User: The target is the DZANK-type domain-containing protein from Lachnoclostridium sp. An131.

Target sequence: MCCKNCGASLGAGAKFCSQCGAPVNAGAETKKYCRNCHSELEPGALFCPECGYRVVEEPEPSNPDSSILEPQNEAKLLGQAEGPFACRMQGTENLSEFGLSLLIYEERLELWKGIREQNPRLIIQMRDISLVQNRKVNALTNGCILLLMKNGEKISLNYTSGSTNLQAENAAALIRSCLG

Starting minibinder: SEARDVLEALFEYYGVENEEARRIALEIVDEYGLTDEQAVDFFKMMLDFYEDMSPEKLREFLREFAEYLKQ

Structure prediction before any mutation:
């Protein structure tokens, strides 16, 4: 079978064209809800319109054919934390940034300032990370996801809201599972 | 203002002696009209970062954070 958008051959059961990324037999079959705010999502939505959380595929027991709207994304997004975070890189004052969201891929982390930018502000390779830990927000201190790099450098993702504690704990756990 | 008073007390309690960082923080609290509660969050963020930044970078950083606090 050939892709109607570019004419490339399609594999059996393909959901997206491997050459152009156009969806094959896009479906709007099932209502889905945002994992972050539980707002109802339009079928195929890429972002939650209420909270801006990037919609990720979540496995459903009764539906093996999940619709994926990000076929053009080459890496599998494992999770995300909206933050916002302030990135602190020890000894590199000009690279510190506020207002960042964290996207977690199997092979890398991406820090994005807003959903409209075309490039992440920082990319951190998983293979370069030695250790990850999270310190929750409390009355006296910010929360902090600390990344200890294999070269000895430290990168921290600081956050001020207690509502971010769960996102940060989940993010740190997910990153830790990728370190091997 | 009361937010300025909160900031001054926090500078004293945590031993923030950098006069330029203190001045920048106070100016931005006034500029954005931060509330007392917002001033506490503002201070915590300043405390984490002020030693790693030039005064120019700190000002830019704290303004962006103050904008976040006001939304």
């Amino acid at each position: 079978m050939c892709c109607k958008n570019c004419g490339a051959s399609l594999g059996a059961g393909a959901k997206f064209c491997s050459q152009c990324g156009a969806p094959v037999n896009a479906g709007a079959e099932t209502k889905k809800y945002c994992r972050n705010c539980h707002s109802e999502l339009e079928p195929g939505a890429l972002f939650c319109p209420e909270c801006g959380y990037r919609v990720v595929e979540e496995p459903e027991p009764s539906n093996p054919d999940s619709s994926i709207l990000e076929p053009q994304n080459e890496a599998k997004l494992l999770g995300q934390a909206e933050g916002p975070f302030a990135c602190r890189m020890q000894g590199t004052e000009n690279l510190s940034e506020f207002g960042l969201s964290l996207l977690i891929y199997e092979e890398r982390l991406e820090l994005w300032k807003g959903i409209r930018e075309q490039n992440p502000r920082l990319i951190i390779q998983m293979r370069d990370i030695s250790l990850v830990q999270n310190r929750k927000v409390n009355a006296l201190t910010n929360g902090c996801i600390l990344l200890l790099m294999k070269n000895g450098e430290k990168i921290s993702l600081n956050y001020t809201s207690g509502s971010t504690n769960l996102q940060a704990e989940n993010a740190a756990a997910l990153i830790r599972s990728c370190l091997g | 203002s009361e937010a300025r008073d909160v900031l001054e007390a926090l500078f004293e309690y945590y031993g923030v002696e950098n006069e330029e960082a203190r001045r920048i923080a106070l100016e931005i609290v006034d500029e954005y009209g931060l509330t007392d509660e917002q001033a506490v969050d503002f201070f915590k963020m300043m405390l984490d970062f002020y030693e790693d930044m030039s005064p120019e970078k700190l000002r830019e950083f704290l303004r962006e954070f103050a904008e976040y606090l006001k939304q």

Reply: Every structure and binding outcome here comes from prediction, with nothing measured.

User: What comes of giving the binder glutamate in place of Lys44, leucine in place of Asp48 and methionine in place of Glu64?

Reply: A large predicted loss, with no reliable pose. In the starting design, Lys44 hydrogen-bonds to the target's Asn138 backbone, Asp48 to its Asn142 and Asn158, and Glu64 forms a salt bridge with its Lys113. Reversing one charge and removing two probably disrupts these polar links, though their shares cannot be separated.

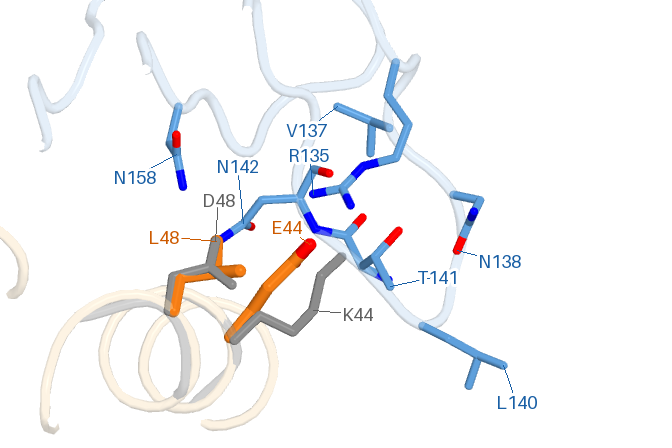
Glu44 and Leu48, overlaid on the earlier pose near target Asn138, Asn142 and Asn158, with old side chains gray, new ones orange and target residues blue. Each close-up shows one of several predicted models, with close polar atoms joined by dashes; only those that persist from model to model count as bonds in the text.

User: And methionine in place of Phe49, in the binder's third helix?

Reply: The modelled interface improves, making this the best design so far. Phenylalanine lay against the target's Ala86, Cys87, Arg88, Ser96 and Asn158. Methionine keeps Ala86 and Arg88 and reaches Asn94, which its backbone also hydrogen-bonds. Binder Met53 now meets Asn94 too, suggesting that a flexible side chain lets this target loop settle closer.

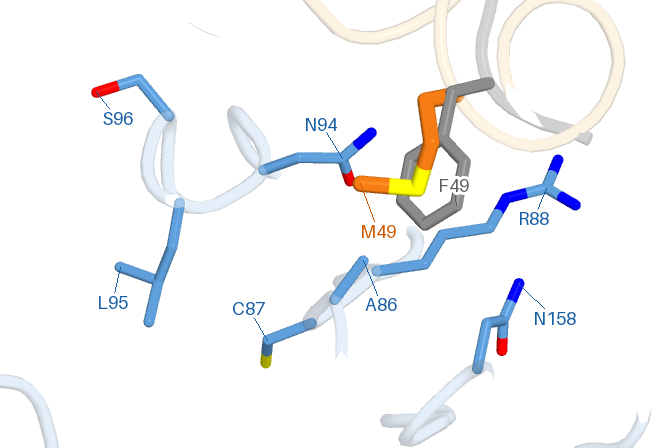
Methionine replacing Phe49, near target Ala86, Arg88 and Asn94.

User: What about glutamine in place of Glu60, in the fourth helix?

Reply: The score is essentially unchanged, so the substitution is not kept. Glutamate only grazes the target's Ser96, and glutamine brushes Ser96 and Glu97. Charge seems to matter little at this edge.

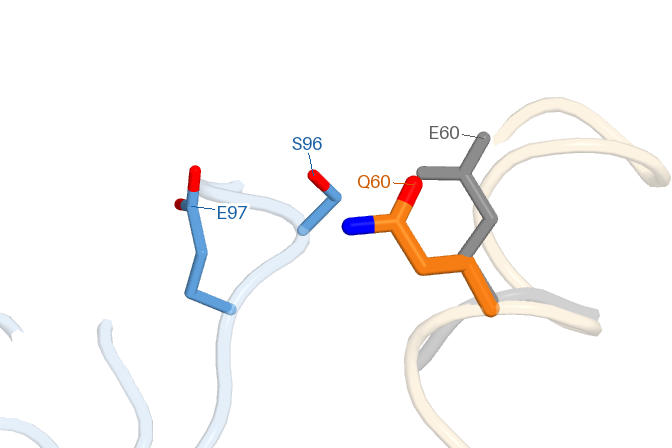
Glutamine replacing Glu60, beside target Ser96 and Glu97.

User: Next door, asparagine in place of Phe61?

Reply: That is far inferior by the score, and no dependable pose emerges. The ring rests on the target's Ala86, Ser96, Glu97 and Phe98. A small polar amide presumably cannot cover that patch.

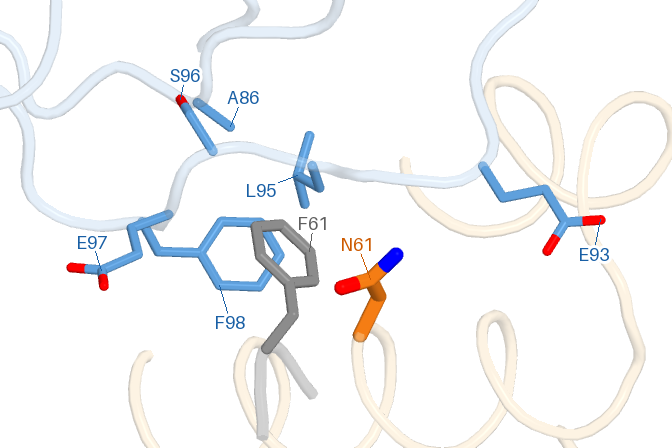
Asparagine replacing Phe61, near target Ala86, Ser96 and Phe98.

User: Suppose the binder takes asparagine in place of Asp52, tyrosine in place of Lys57 and asparagine in place of Phe65.

Reply: The modelled interface deteriorates sharply, leaving the binder's placement uncertain. Asp52 paired with the target's Arg88, Lys57 lay against its Glu93 and Ser96, and Phe65 against its Phe98 and Thr160. Losing the salt bridge or the aromatic packing could each contribute.

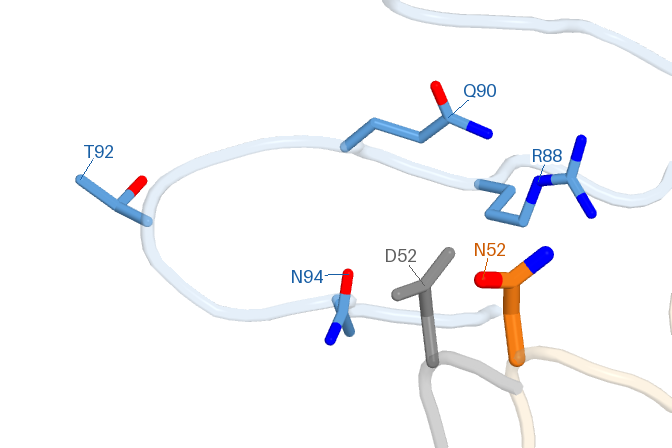
Asparagine replacing Asp52, near target Arg88 and Asn94.

User: How about asparagine in place of Lys44, serine in place of Asp52 and arginine in place of Glu64?

Reply: The predicted loss is large, with no trustworthy pose. Lys44 ran along the target's Thr141 and Asn142, while the two acids paired with its Arg88 and Lys113. Serine cannot form a salt bridge, and arginine would face a like charge, so several causes are plausible.

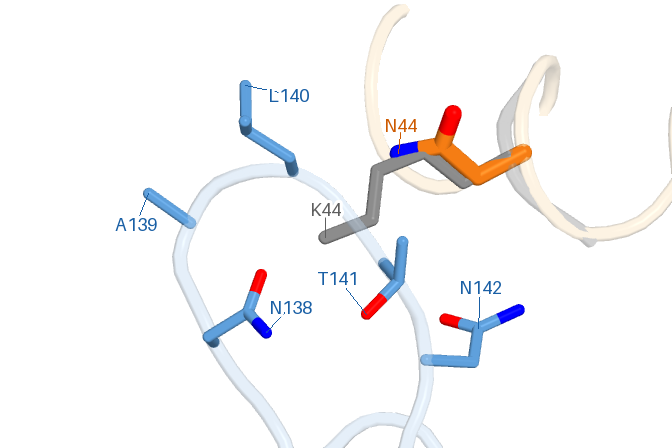
Asn44, overlaid on the earlier pose beside target Thr141 and Asn142.

User: Take phenylalanine in place of Met45, leucine in place of Met49 and serine in place of Met53.

Reply: By the score, this is much inferior, and its position on the target is unresolved. Met45 touched the target's Ala86 and Phe98, Met49 its Ala86, Arg88 and Asn94, and Met53 its Asn94 and Ser96. Bulkier, branched or shorter replacements may fit less readily than pliable methionines, but none is tested alone.

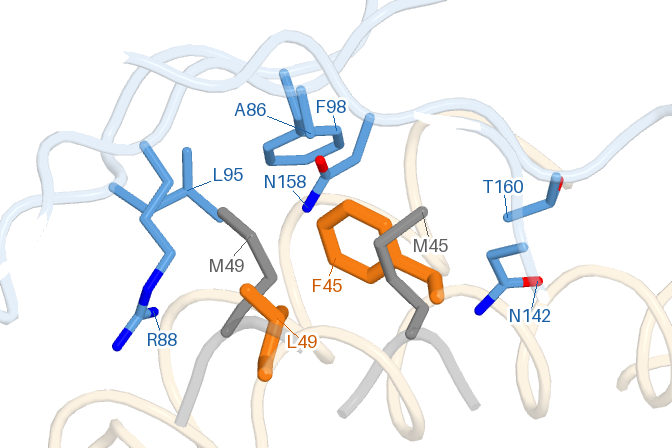
Phe45 and Leu49, near target Ala86, Arg88 and Phe98.

User: What happens with leucine in place of Met45 and serine in place of Asp52?

Reply: There is a large predicted loss. Leucine retains the target's Ala86 and Phe98 and adds Thr160. Serine, however, gives up the Arg88 salt bridge and the backbone hydrogen bond with target Asn94, which it now scarcely reaches. That makes serine the likelier cause, without clearing leucine.

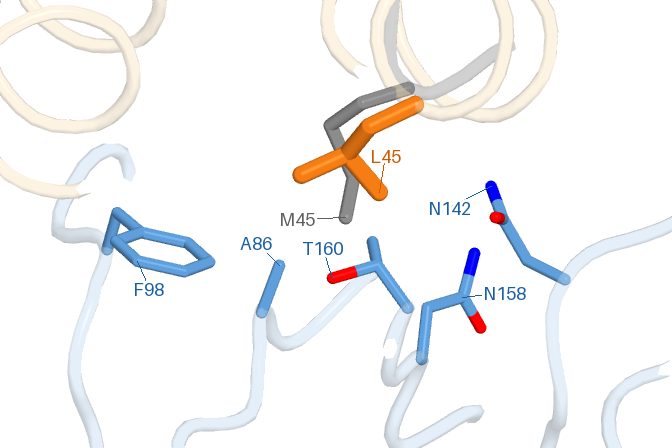
Leucine replacing Met45, near target Ala86, Phe98 and Thr160.

User: And lysine in place of Phe61?

Reply: The modelled interface deteriorates badly, with no settled pose. Lysine is long, but brings a charge and no flat ring to the patch around the target's Ala86 and Phe98. Together with the asparagine result, this suggests a need for hydrophobic bulk here.

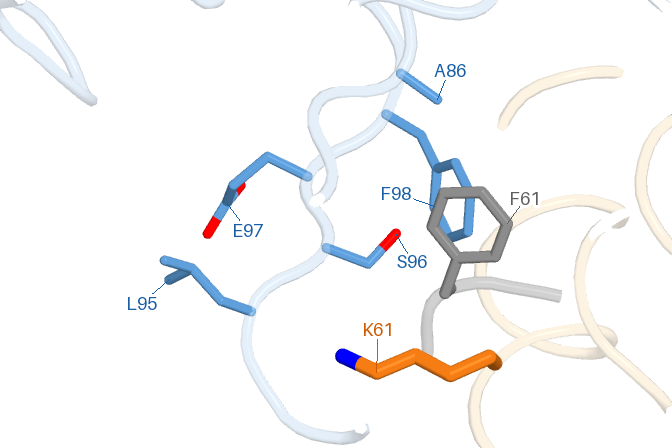
Lysine replacing Phe61, near target Ala86, Glu97 and Phe98.

User: What does arginine in place of Lys44 do, together with glutamine in place of Glu60?

Reply: It brings a predicted gain, and both carry into the best design so far. Arginine keeps lysine's packing against the target's Thr141 and Asn142, and adds Leu140, hydrogen-bonding to its backbone. Gln60 hydrogen-bonds to target Ser96. Since glutamine alone made no difference, arginine probably drives the gain, its guanidinium group being well suited to backbone carbonyls.

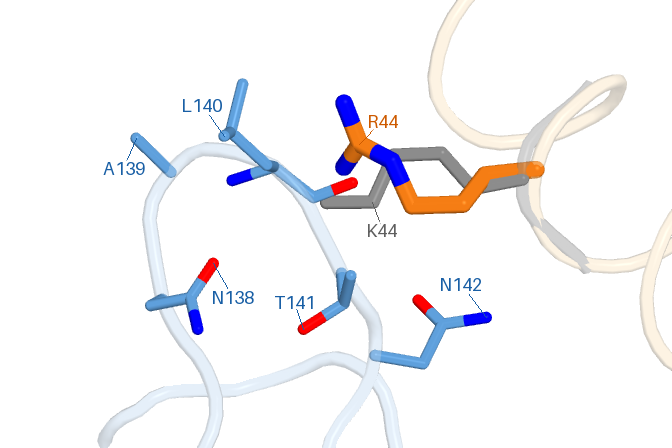
Arginine replacing Lys44, beside target Leu140, Thr141 and Asn142.

User: In the binder's first helix, isoleucine in place of Val6?

Reply: The prediction stays about level, and valine remains. Neither side chain makes lasting contact with the target.

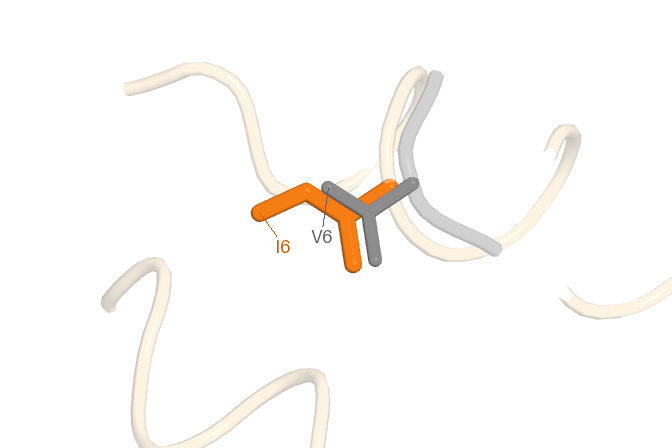
Isoleucine replacing Val6, with no target residue near enough to draw.

User: How does the binder fare with glutamine in place of Asp48 and proline in place of Met53?

Reply: It suffers a heavy predicted loss and has no convincing pose. Asp48 hydrogen-bonded to the target's Asn142 and Asn158, and through its own backbone to Arg88. Met53 lay against target Asn94 and Ser96. Longer, neutral glutamine might upset that network, or proline might distort the binder's loop.

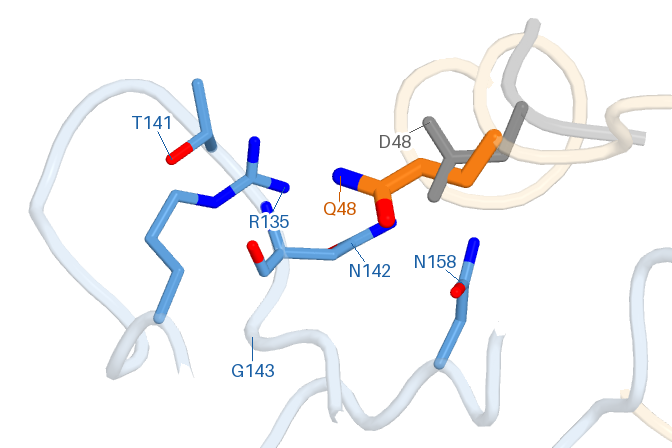
Gln48, overlaid on the earlier pose near target Asn142 and Asn158.

User: Consider aspartate in place of Asn18, leucine in place of Asp41 and asparagine in place of Lys57.

Reply: The result is superior by the score, so all three join the best design so far. Binder positions 18 and 41 have no consistent target contact before or after. Asn57 trades lysine's salt bridge with target Glu93 for a hydrogen bond and stays against Ser96. Elsewhere, binder Arg44 gains a hydrogen bond to the target's Thr141 backbone, while binder Met45 leaves target Phe98. These mixed shifts do not reveal which substitution helps.

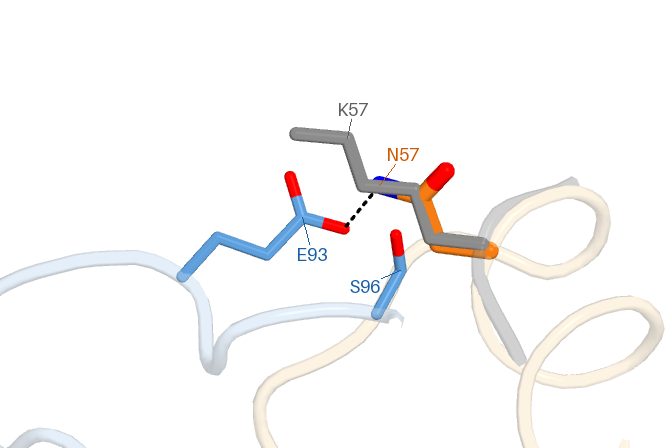
Asparagine replacing Lys57, beside target Glu93 and Ser96.

User: What about going back to phenylalanine in place of Met49?

Reply: The modelled interface deteriorates, so methionine stays. The ring adds the target's Cys87 and Asn158, and binder Arg44 picks up contacts. But the backbone hydrogen bonds from binder residues 49 and 52 to target Asn94 disappear, as does the packing of binder Met53 against Asn94 and Met45 against Ala86. As in the second round, methionine appears to allow a closer hold on Asn94.

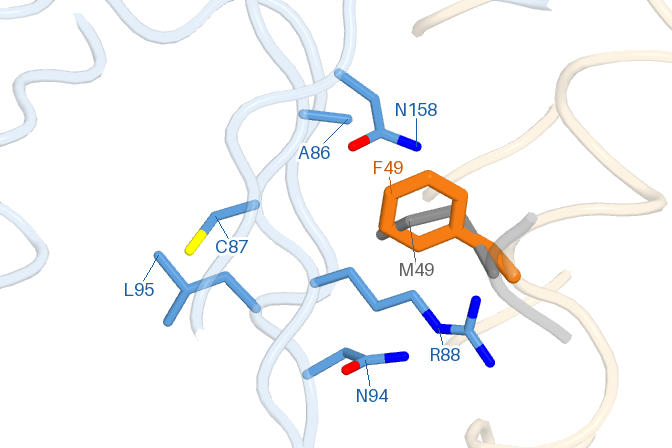
Phenylalanine replacing Met49, near target Cys87, Arg88 and Asn94.

User: And serine in place of Arg44, glutamate in place of Met49 and valine in place of Asp52?

Reply: A large predicted loss follows, without a credible pose. Serine is probably too short to follow arginine along the target's Ala139 to Asn142. Glutamate puts charge where methionine met target Ala86, and valine cannot pair with target Arg88. Any of these could be responsible.

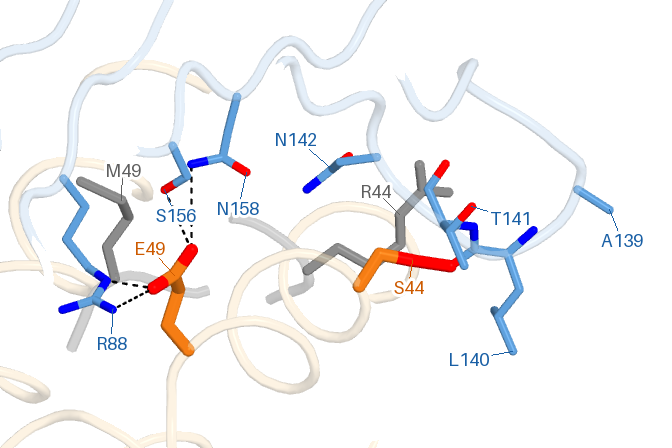
Ser44 and Glu49, near target Arg88, Thr141 and Asn142.

User: Which design is best overall, and what does this target want?

Reply: The design from round thirteen, with Asp18, Leu41, Arg44, Met49, Asn57 and Gln60. It is far superior to the start by the score, and its interface is confidently predicted.

Final sequence: SEARDVLEALFEYYGVEDEEARRIALEIVDEYGLTDEQAVLFFRMMLDMYEDMSPENLRQFLREFAEYLKQ

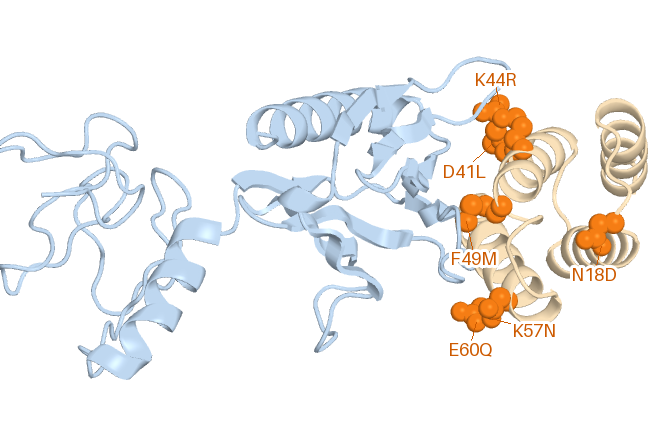
The final complex, with the target pale blue, the binder pale orange and side chains that differ from the start as orange spheres.

The predictions favor a hydrophobic center: binder Phe61, Phe65 and Tyr68 around target Phe98, Met45 against target Ala86, and flexible Met49 and Met53 against target Asn94. Single substitutions give the clearest support for Phe61 and Met49.

Around that center, they favor a long hydrogen-bond donor, Arg44, along the target's Ala139 to Asn142 loop, and a short acid, Asp48, at target Asn142 and Asn158. The binder's Asp52 and Glu64 supply negative charges for target Arg88 and Lys113, while its polar Ser54 and Asn57 hydrogen-bond to target Glu93.

They argue against polar or charged replacements for Phe61 and against phenylalanine at 49. Removing the acids at 48, 52 or 64, or shortening the side chain at 44, also looks best avoided, though that evidence comes only from combined substitutions.